Reading substitutions in a minibinder against a RelE/ParE-family toxin

The target is a RelE/ParE-family toxin from Bacillaceae, part of a type II toxin-antitoxin system.

Target sequence: MEIKSNNDYEVIWIDRARIKLAEMSKFNIDPNLVFRRSLSLLSKDPKKVAYDLVNTDNDVGYEFNGYYWILINNVIVIYEVLDNENKVLVDASFFANTAWAHYVFWHIEPEDWDDIKF

Starting binder sequence: SLLGKFTVDELFKIAKKVVKIIKKLVKAIKSGKASKATLRKIILAVKKVVKAILKQLGEKPEEEKSDEEHSLLDGFNWFSERLNILLEILKKSQ

Predicted structure:
Amino acid sequence: MEIKSNNDYEVIWIDRARIKLAEMSKFNIDPNLVFRRSLSLLSKDPKKVAYDLVNTDNDVGYEFNGYYWILINNVIVIYEVLDNENKVLVDASFFANTAWAHYVFWHIEPEDWDDIKF
Amino acid sequence: SLLGKFTVDELFKIAKKVVKIIKKLVKAIKSGKASKATLRKIILAVKKVVKAILKQLGEKPEEEKSDEEHSLLDGFNWFSERLNILLEILKKSQ
Repeated sequence: MEIKSNNDYEVIWIDRARIKLAEMSKFNIDPNLVFRRSLSLLSKDPKKVAYDLVNTDNDVGYEFNGYYWILINNVIVIYEVLDNENKVLVDASFFANTAWAHYVFWHIEPEDWDDIKF
Repeated sequence: SLLGKFTVDELFKIAKKVVKIIKKLVKAIKSGKASKATLRKIILAVKKVVKAILKQLGEKPEEEKSDEEHSLLDGFNWFSERLNILLEILKKSQ
């Protein structure tokens, strides 16, 4: 069975994103499922399916600010859409249940929540 | 479903709105300026919408869901968890 076969967008994972995905198998993540779904999901209408653009209010230099993101099976998939080339580049992937993900996507840091006292 | 049925396209639009609302709630909580009672009411209202959407998405068996529907289910579950965390923080701060 072909992983992807359509004439919309070609979905390409850069090496570091693919390696990071493979490492998540230790967190009860099925990397093959995430990869296959990303190919199907992002090849059709990658801007429609995005949840938001990455925006870290306090870090204007963060390398993925302005990139699209979506969640697939507890994996955050960060990507850019190259319309002129009809390609989607998956630049990063991260396990969603981390302090880093809380910071980047929800602007929540554990230290900030520990200080809420009355 | 209490809210009727949403199309997949509508659900992606709602997902984008829920993400923005959660980010605004986090900022309001961190500022300490907003009424905790008001914030709690907003969180519960958003949770009600998310719960209705999760119920709709849960009506179809997993093997029959499209990849879009799986992504939406994953997303709204994640949003629900974030809303629960915010609600717990507000309860503990009373």

Every structure, contact and effect below is computed by a structure prediction model, and none has been confirmed by experiment.

Problem: The starting binder is the first baseline. A variant carries K16→E and I22→V, both in the binder's helix 1. K16 hydrogen-bonds through its side chain to the backbone of the target's K48 and A50, while I22 packs against the target's W106. How does the pair fare?

Solution: The pair is predicted to be damaging, so the baseline stays. V22 still reaches W106, but E16 now rests on Y51, close to D52. Two negative charges near each other probably repel, though the pair doesn't isolate either substitution.

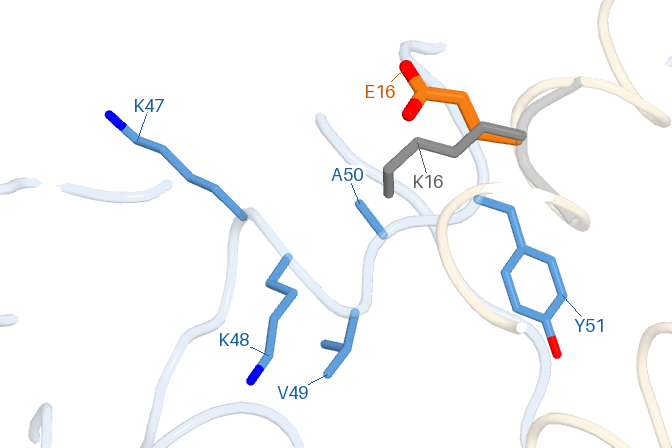
Close-up of K16→E, with the old side chain gray, the new one orange, and the target's K47, K48, V49, A50 and Y51 blue. In every panel, a dashed line is a polar contact in that particular model; a bond that most other predictions lack is treated as absent in the text.

Problem: From the same baseline, a variant combines F12→L in helix 1 with F79→V in helix 3. F12 packs on the target's V49; F79 sits between Y51 and W106. What becomes of binding?

Solution: Computed binding goes down sharply, and neither substitution is kept. L12 covers K48 and V49, but V79 leaves Y51 and has only a faint contact with W106. The likely reason is size: valine is too small to fill the space of a phenylalanine ring. The pair leaves the share of each change open.

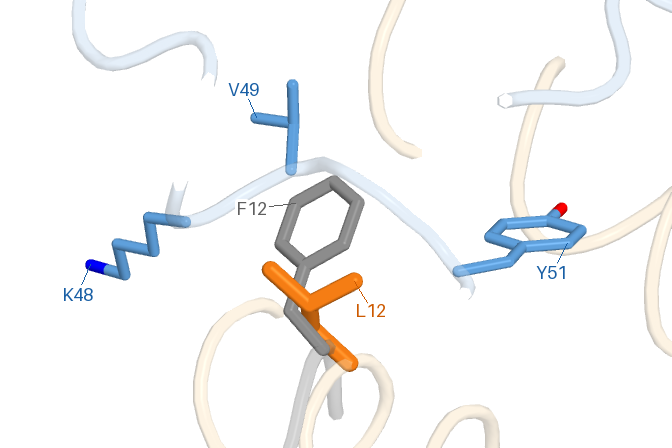
Close-up of F12→L, with the target's K48, V49 and Y51.

Problem: Next come V19→A and I29→L, both in helix 1, on the unchanged baseline. V19 packs on the target's D52 and W106, whereas I29 has no lasting contact with the target. Does the variant gain or lose?

Solution: It is less likely to bind, by the model, and the baseline stands. A19 only grazes Y51 and W106, and L29 touches the target no more than I29 did. Alanine's smaller side chain plausibly leaves a gap beside W106, although the two changes were made together.

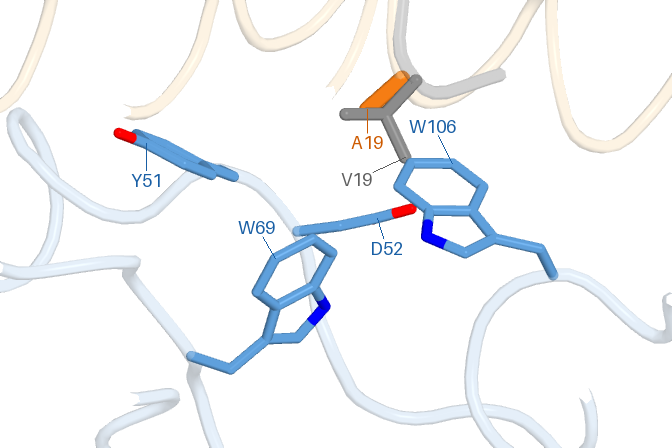
Close-up of V19→A, with the target's Y51, D52, W69 and W106.

Problem: Two helix 1 positions become tyrosine at once: F12→Y and K16→Y. In the baseline, F12 packs on V49, and K16 hydrogen-bonds to the backbone of K48 and A50. Is tyrosine suitable here?

Solution: The predicted effect is negative, so neither tyrosine is carried forward. Y12 keeps its place on V49, while Y16 packs on D52 and gives up both of the lysine's hydrogen bonds. That loss may explain the drop, but the pair cannot prove it.

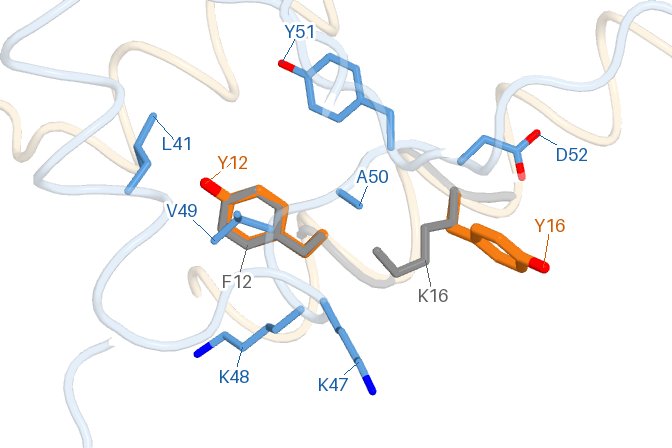
Close-up of K16→Y and F12→Y, with the target's L41, K47, K48, V49, A50, Y51 and D52.

Problem: A single substitution, H70→F, is made in helix 3. The histidine both packs on the target's R37 and hydrogen-bonds to it. What does phenylalanine do?

Solution: The change is predicted to be tolerated, with no clear shift either way, and the baseline keeps its histidine. F70 still packs on R37 but cannot hydrogen-bond through its side chain. The remaining ring contact may be enough here.

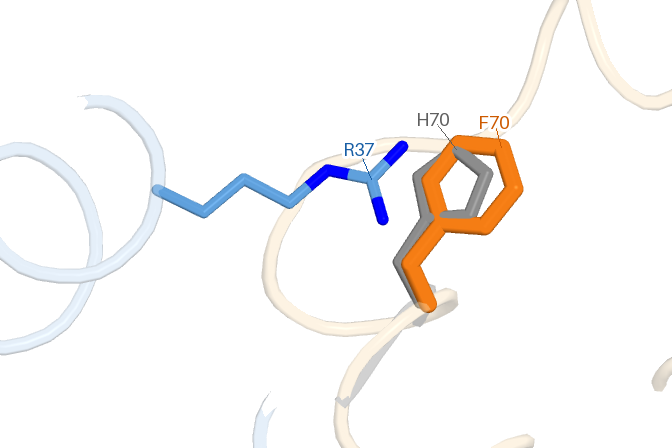
Close-up of H70→F, with the target's R37.

Problem: D9→E in helix 1 is paired with W78→Y in helix 3. D9 forms a salt bridge with the target's K48. W78 packs on a broad nonpolar patch: W69, L71, I76, A96 and W106. Can both be replaced?

Solution: By the model, binding stays about level, and the baseline is kept. E9 preserves the charge and the salt bridge. Y78 lets go of W69 and I76 but adds a hydrogen bond to W106, which might make up for the smaller ring.

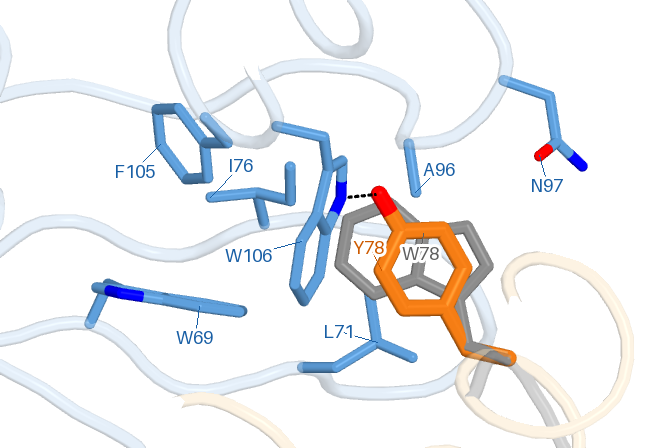
Close-up of W78→Y, with the target's W69, L71, I76, A96, N97, F105 and W106.

Problem: This variant carries V26→T in helix 1 and S71→L in helix 3. V26 lies loosely near W106, H107 and I108. S71 packs on L41, its backbone hydrogen-bonds to Y51, and its side chain hydrogen-bonds to Y51 and to the backbone of the target's L71. Where does this lead?

Solution: The pair is predicted to stabilize the complex by a large margin, and both substitutions enter the baseline. L71 of the binder now packs on L41, V49, Y51 and I70, and its backbone bond to Y51 remains. A nonpolar side chain plausibly suits these mostly nonpolar neighbors better than serine's hydroxyl. T26 settles on H107, and its share of the gain is unknown.

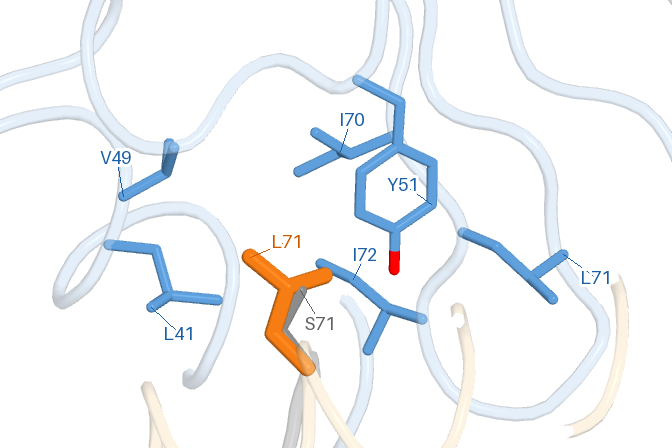
Close-up of S71→L, with the target's L41, V49, Y51, I70, L71 and I72.

Problem: On the new baseline, F79→L is tested alone. F79 still packs on the target's Y51 and W106. Is another nonpolar side chain good enough?

Solution: No: the substitution is predicted to be strongly damaging, and F79 stays. L79 holds on to W106 but loses Y51, and the binder's L71 loses its contact with Y51 too. Leucine is nonpolar but not aromatic, so the flat ring probably matters between these two aromatic residues.

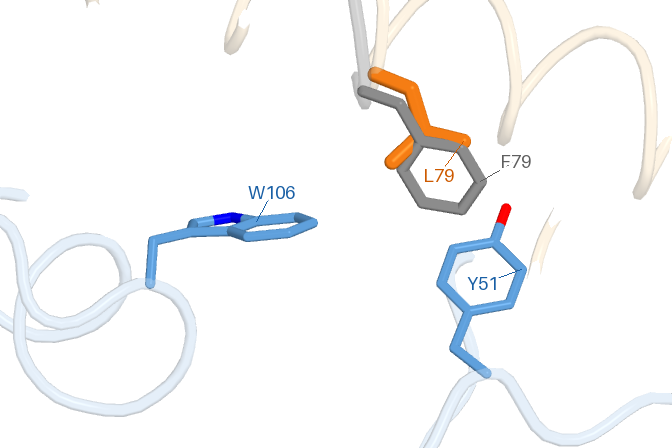
Close-up of F79→L, with the target's Y51 and W106.

Problem: Two helix 3 substitutions come together, D74→A and R82→K. D74 packs on the target's L71 and hydrogen-bonds to the backbone of N73. R82 packs on H102 and W106 and hydrogen-bonds to H102. Does the interface survive?

Solution: The predicted effect is strongly negative, and the baseline is unchanged. The model no longer settles on a reliable placement of the binder, so new contacts cannot be read. Alanine does lack the polar group that reached N73, but this pair alone cannot assign the blame.

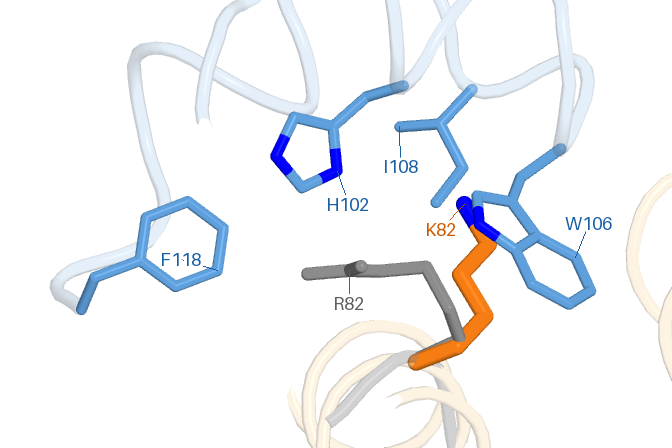
Close-up of R82→K laid onto the earlier design's pose, with the target's H102, W106, I108 and F118.

Problem: Now R82→I is made by itself, with D74 left intact. The arginine packs on H102 and W106 and has its hydrogen bond to H102. What follows from removing the charge?

Solution: The variant is more likely to bind, by the model, and I82 joins the baseline. The isoleucine still packs on H102 and W106 without the hydrogen bond. Nearby, L86 of the binder gains I108, and T26 now hydrogen-bonds to the backbone of W106. A nonpolar side chain probably fits better against W106 than a charged one.

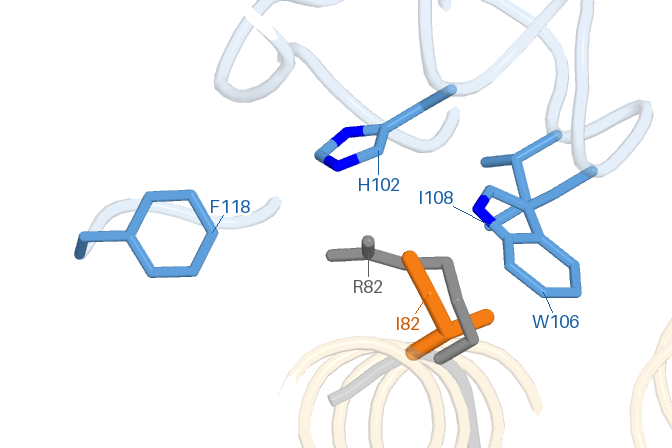
Close-up of R82→I, with the target's H102, W106, I108 and F118.

Problem: H70→F and W78→Y, each seen before, are combined on the current baseline. H70 packs on R37, and W78 covers W69, L71, I76, A96 and W106. Do they remain harmless?

Solution: Together they are predicted to be damaging, so both original residues stay. F70 keeps R37. Y78 drops I76 while gaining a hydrogen bond to W106, and D74 loses its packing on the target's L71. The contacts don't show which substitution costs more.

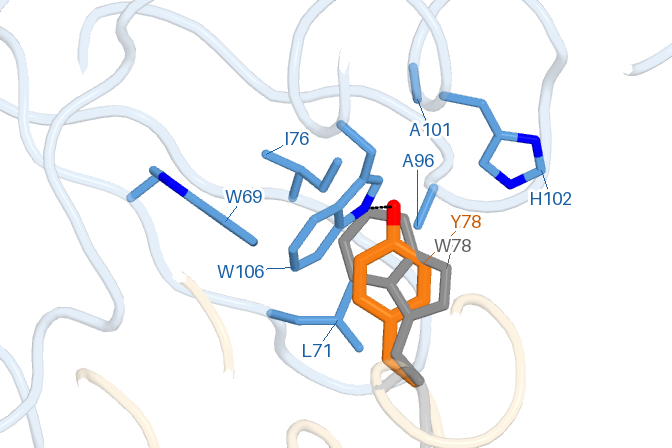
Close-up of W78→Y, with the target's W69, L71, I76, A96, A101, H102 and W106.

Problem: H70→F returns alone on this baseline, where H70 packs on R37. Does it behave as it did in the starting binder?

Solution: It does not. Here it is predicted to destabilize the complex severely, and H70 is retained. The whole pose shifts: F70 has no lasting target contact, K16 loses its bond to the backbone of A50, and V19 leaves W106. The contacts don't explain why the same change was tolerated earlier; the effect evidently depends on the surrounding sequence.

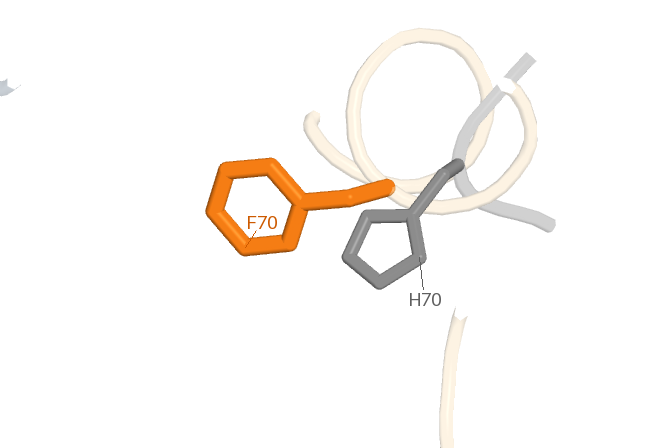
Close-up of H70→F, with the old binder laid onto the new pose and no target residue close enough to be drawn.

Problem: T26→G removes a side chain from helix 1. T26 packs on H107 and I108 and hydrogen-bonds to the backbone of W106. How much does that side chain matter?

Solution: Little, it seems: computed binding holds steady, and T26 remains in the baseline. G26 comes only lightly near W106 and H107, but K23 now packs on W106 and K27 on H107. These neighbors may cover the loss.

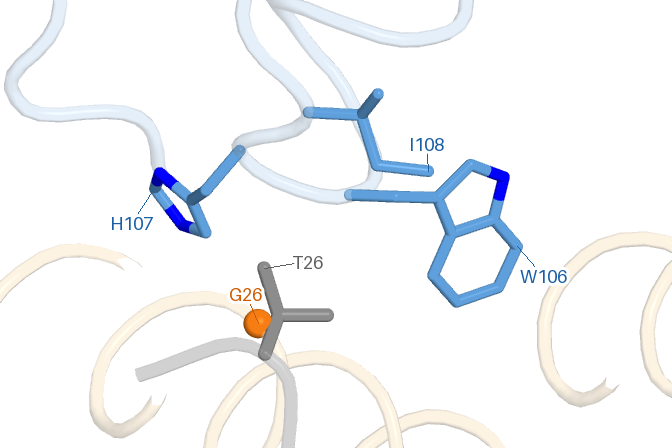
Close-up of T26→G, with the target's W106, H107 and I108.

Problem: I82→Q and K92→R are made together in helix 3. I82 packs on H102 and W106; K92 forms a salt bridge with D115 and hydrogen-bonds to its backbone. What is the balance?

Solution: The pair is predicted to be tolerated, without improving on the baseline, which stays. Q82 packs on W106 and hydrogen-bonds to H102. R92 keeps the positive charge and the bond to the backbone of D115, and packs on D115 and I116. Similar contacts by other means may explain the flat result.

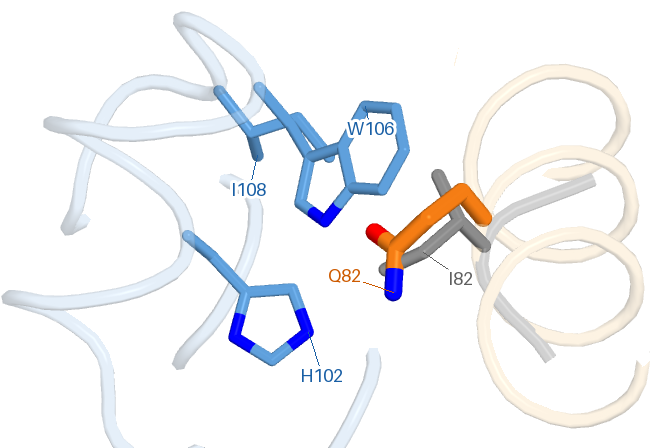
Close-up of I82→Q, with the target's H102, W106 and I108.

Problem: D74→H is tested alone. D74 packs on the target's L71 and hydrogen-bonds to the backbone of N73. Can histidine take over?

Solution: The substitution is predicted to be highly damaging, and D74 stays. H74 packs on N73 but makes neither of the old contacts. Losing the aspartate's small, negatively charged side chain is the probable cause.

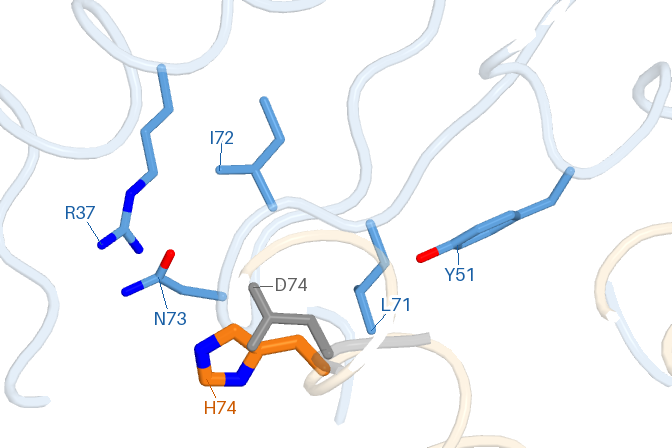
Close-up of D74→H, with the target's R37, Y51, L71, I72 and N73.

Problem: Near the end of helix 3, I89→Y replaces a residue that packs on D112 and I116. Does the larger side chain help or hinder?

Solution: Neither, as far as the model can tell, and the baseline keeps I89. Y89 packs on I108 and hydrogen-bonds to the backbone of E109 instead. One set of contacts appears to stand in for the other.

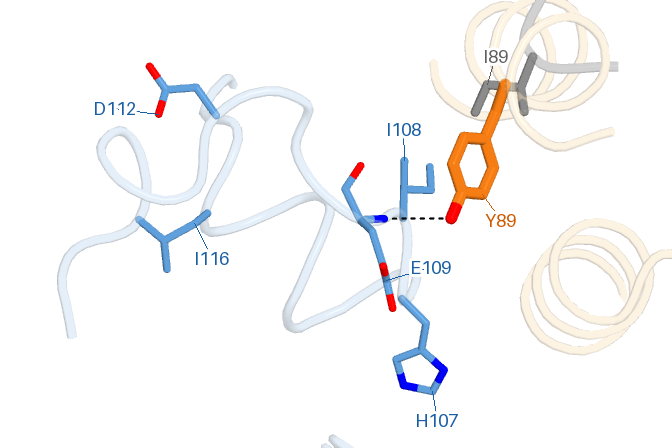
Close-up of I89→Y, with the target's H107, I108, E109, D112 and I116.

Problem: K20→L in helix 1 accompanies E88→H in helix 3. K20 forms a salt bridge with D52, and E88 packs on I116. What happens when both charges go?

Solution: The variant is about as likely to bind as the baseline, by the model, and is not adopted. L20 has no lasting target contact. H88 keeps I116 and hydrogen-bonds to D115, which may offset the lost salt bridge.

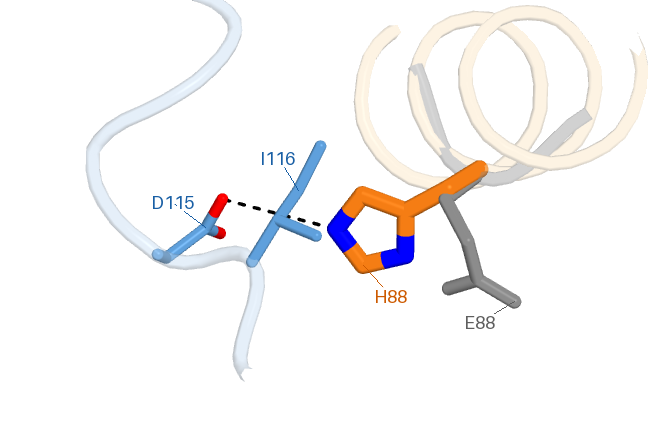
Close-up of E88→H, with the target's D115 and I116.

Problem: Finally, D9→E is made on its own. D9 forms a salt bridge with K48. Does the longer acid serve as well?

Solution: The effect is predicted to be neutral, and D9 is kept. E9 has no steady contact in this pose, although it bridged to K48 in the earlier pair. This salt bridge may contribute little to the prediction.

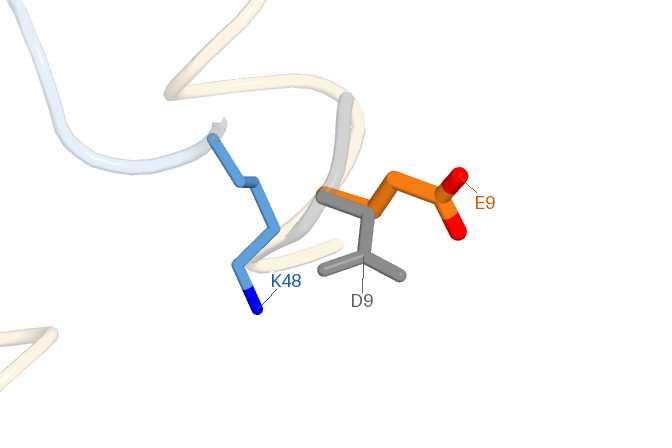
Close-up of D9→E, with the target's K48.

The best design is therefore the starting binder with V26→T, S71→L and R82→I, and it is far more likely to bind than the start, by the model.

Final binder sequence: SLLGKFTVDELFKIAKKVVKIIKKLTKAIKSGKASKATLRKIILAVKKVVKAILKQLGEKPEEEKSDEEHLLLDGFNWFSEILNILLEILKKSQ

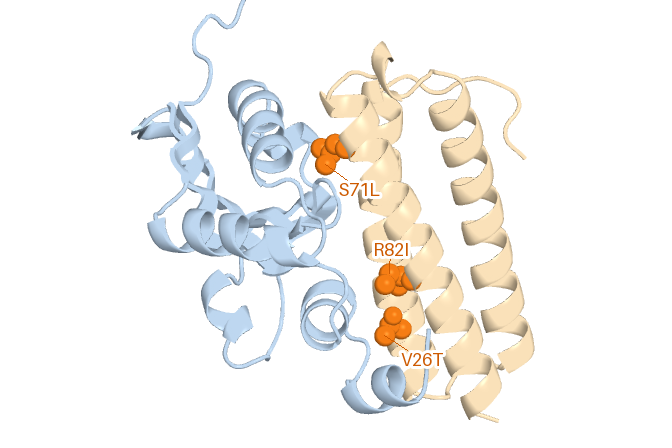
The whole final complex, with the target pale blue, the binder pale orange, and the side chains that differ from the start shown as orange spheres.

What this target wants, as far as the predictions favor anything, is a nonpolar and aromatic core with well-placed polar contacts around it. Position 79 needs phenylalanine between Y51 and W106; leucine fails alone, and valine fails in a pair. Position 71 favors leucine against L41, V49, Y51 and I70, though its gain came alongside V26→T. At 82, isoleucine beats arginine beside W106, while glutamine is tolerated together with K92→R. D74 should stay, since histidine fails there alone and alanine fails in a pair. H70 is best kept, because phenylalanine's effect changes with the baseline. K16 seems worth keeping for its bonds to the target's backbone, and V19 for its packing, but both were tested only in pairs. An aromatic residue suits 78, where tyrosine gives mixed results. Positions 9, 26 and 89 are more forgiving. Avoid shrinking side chains near W106 or placing negative charge beside D52.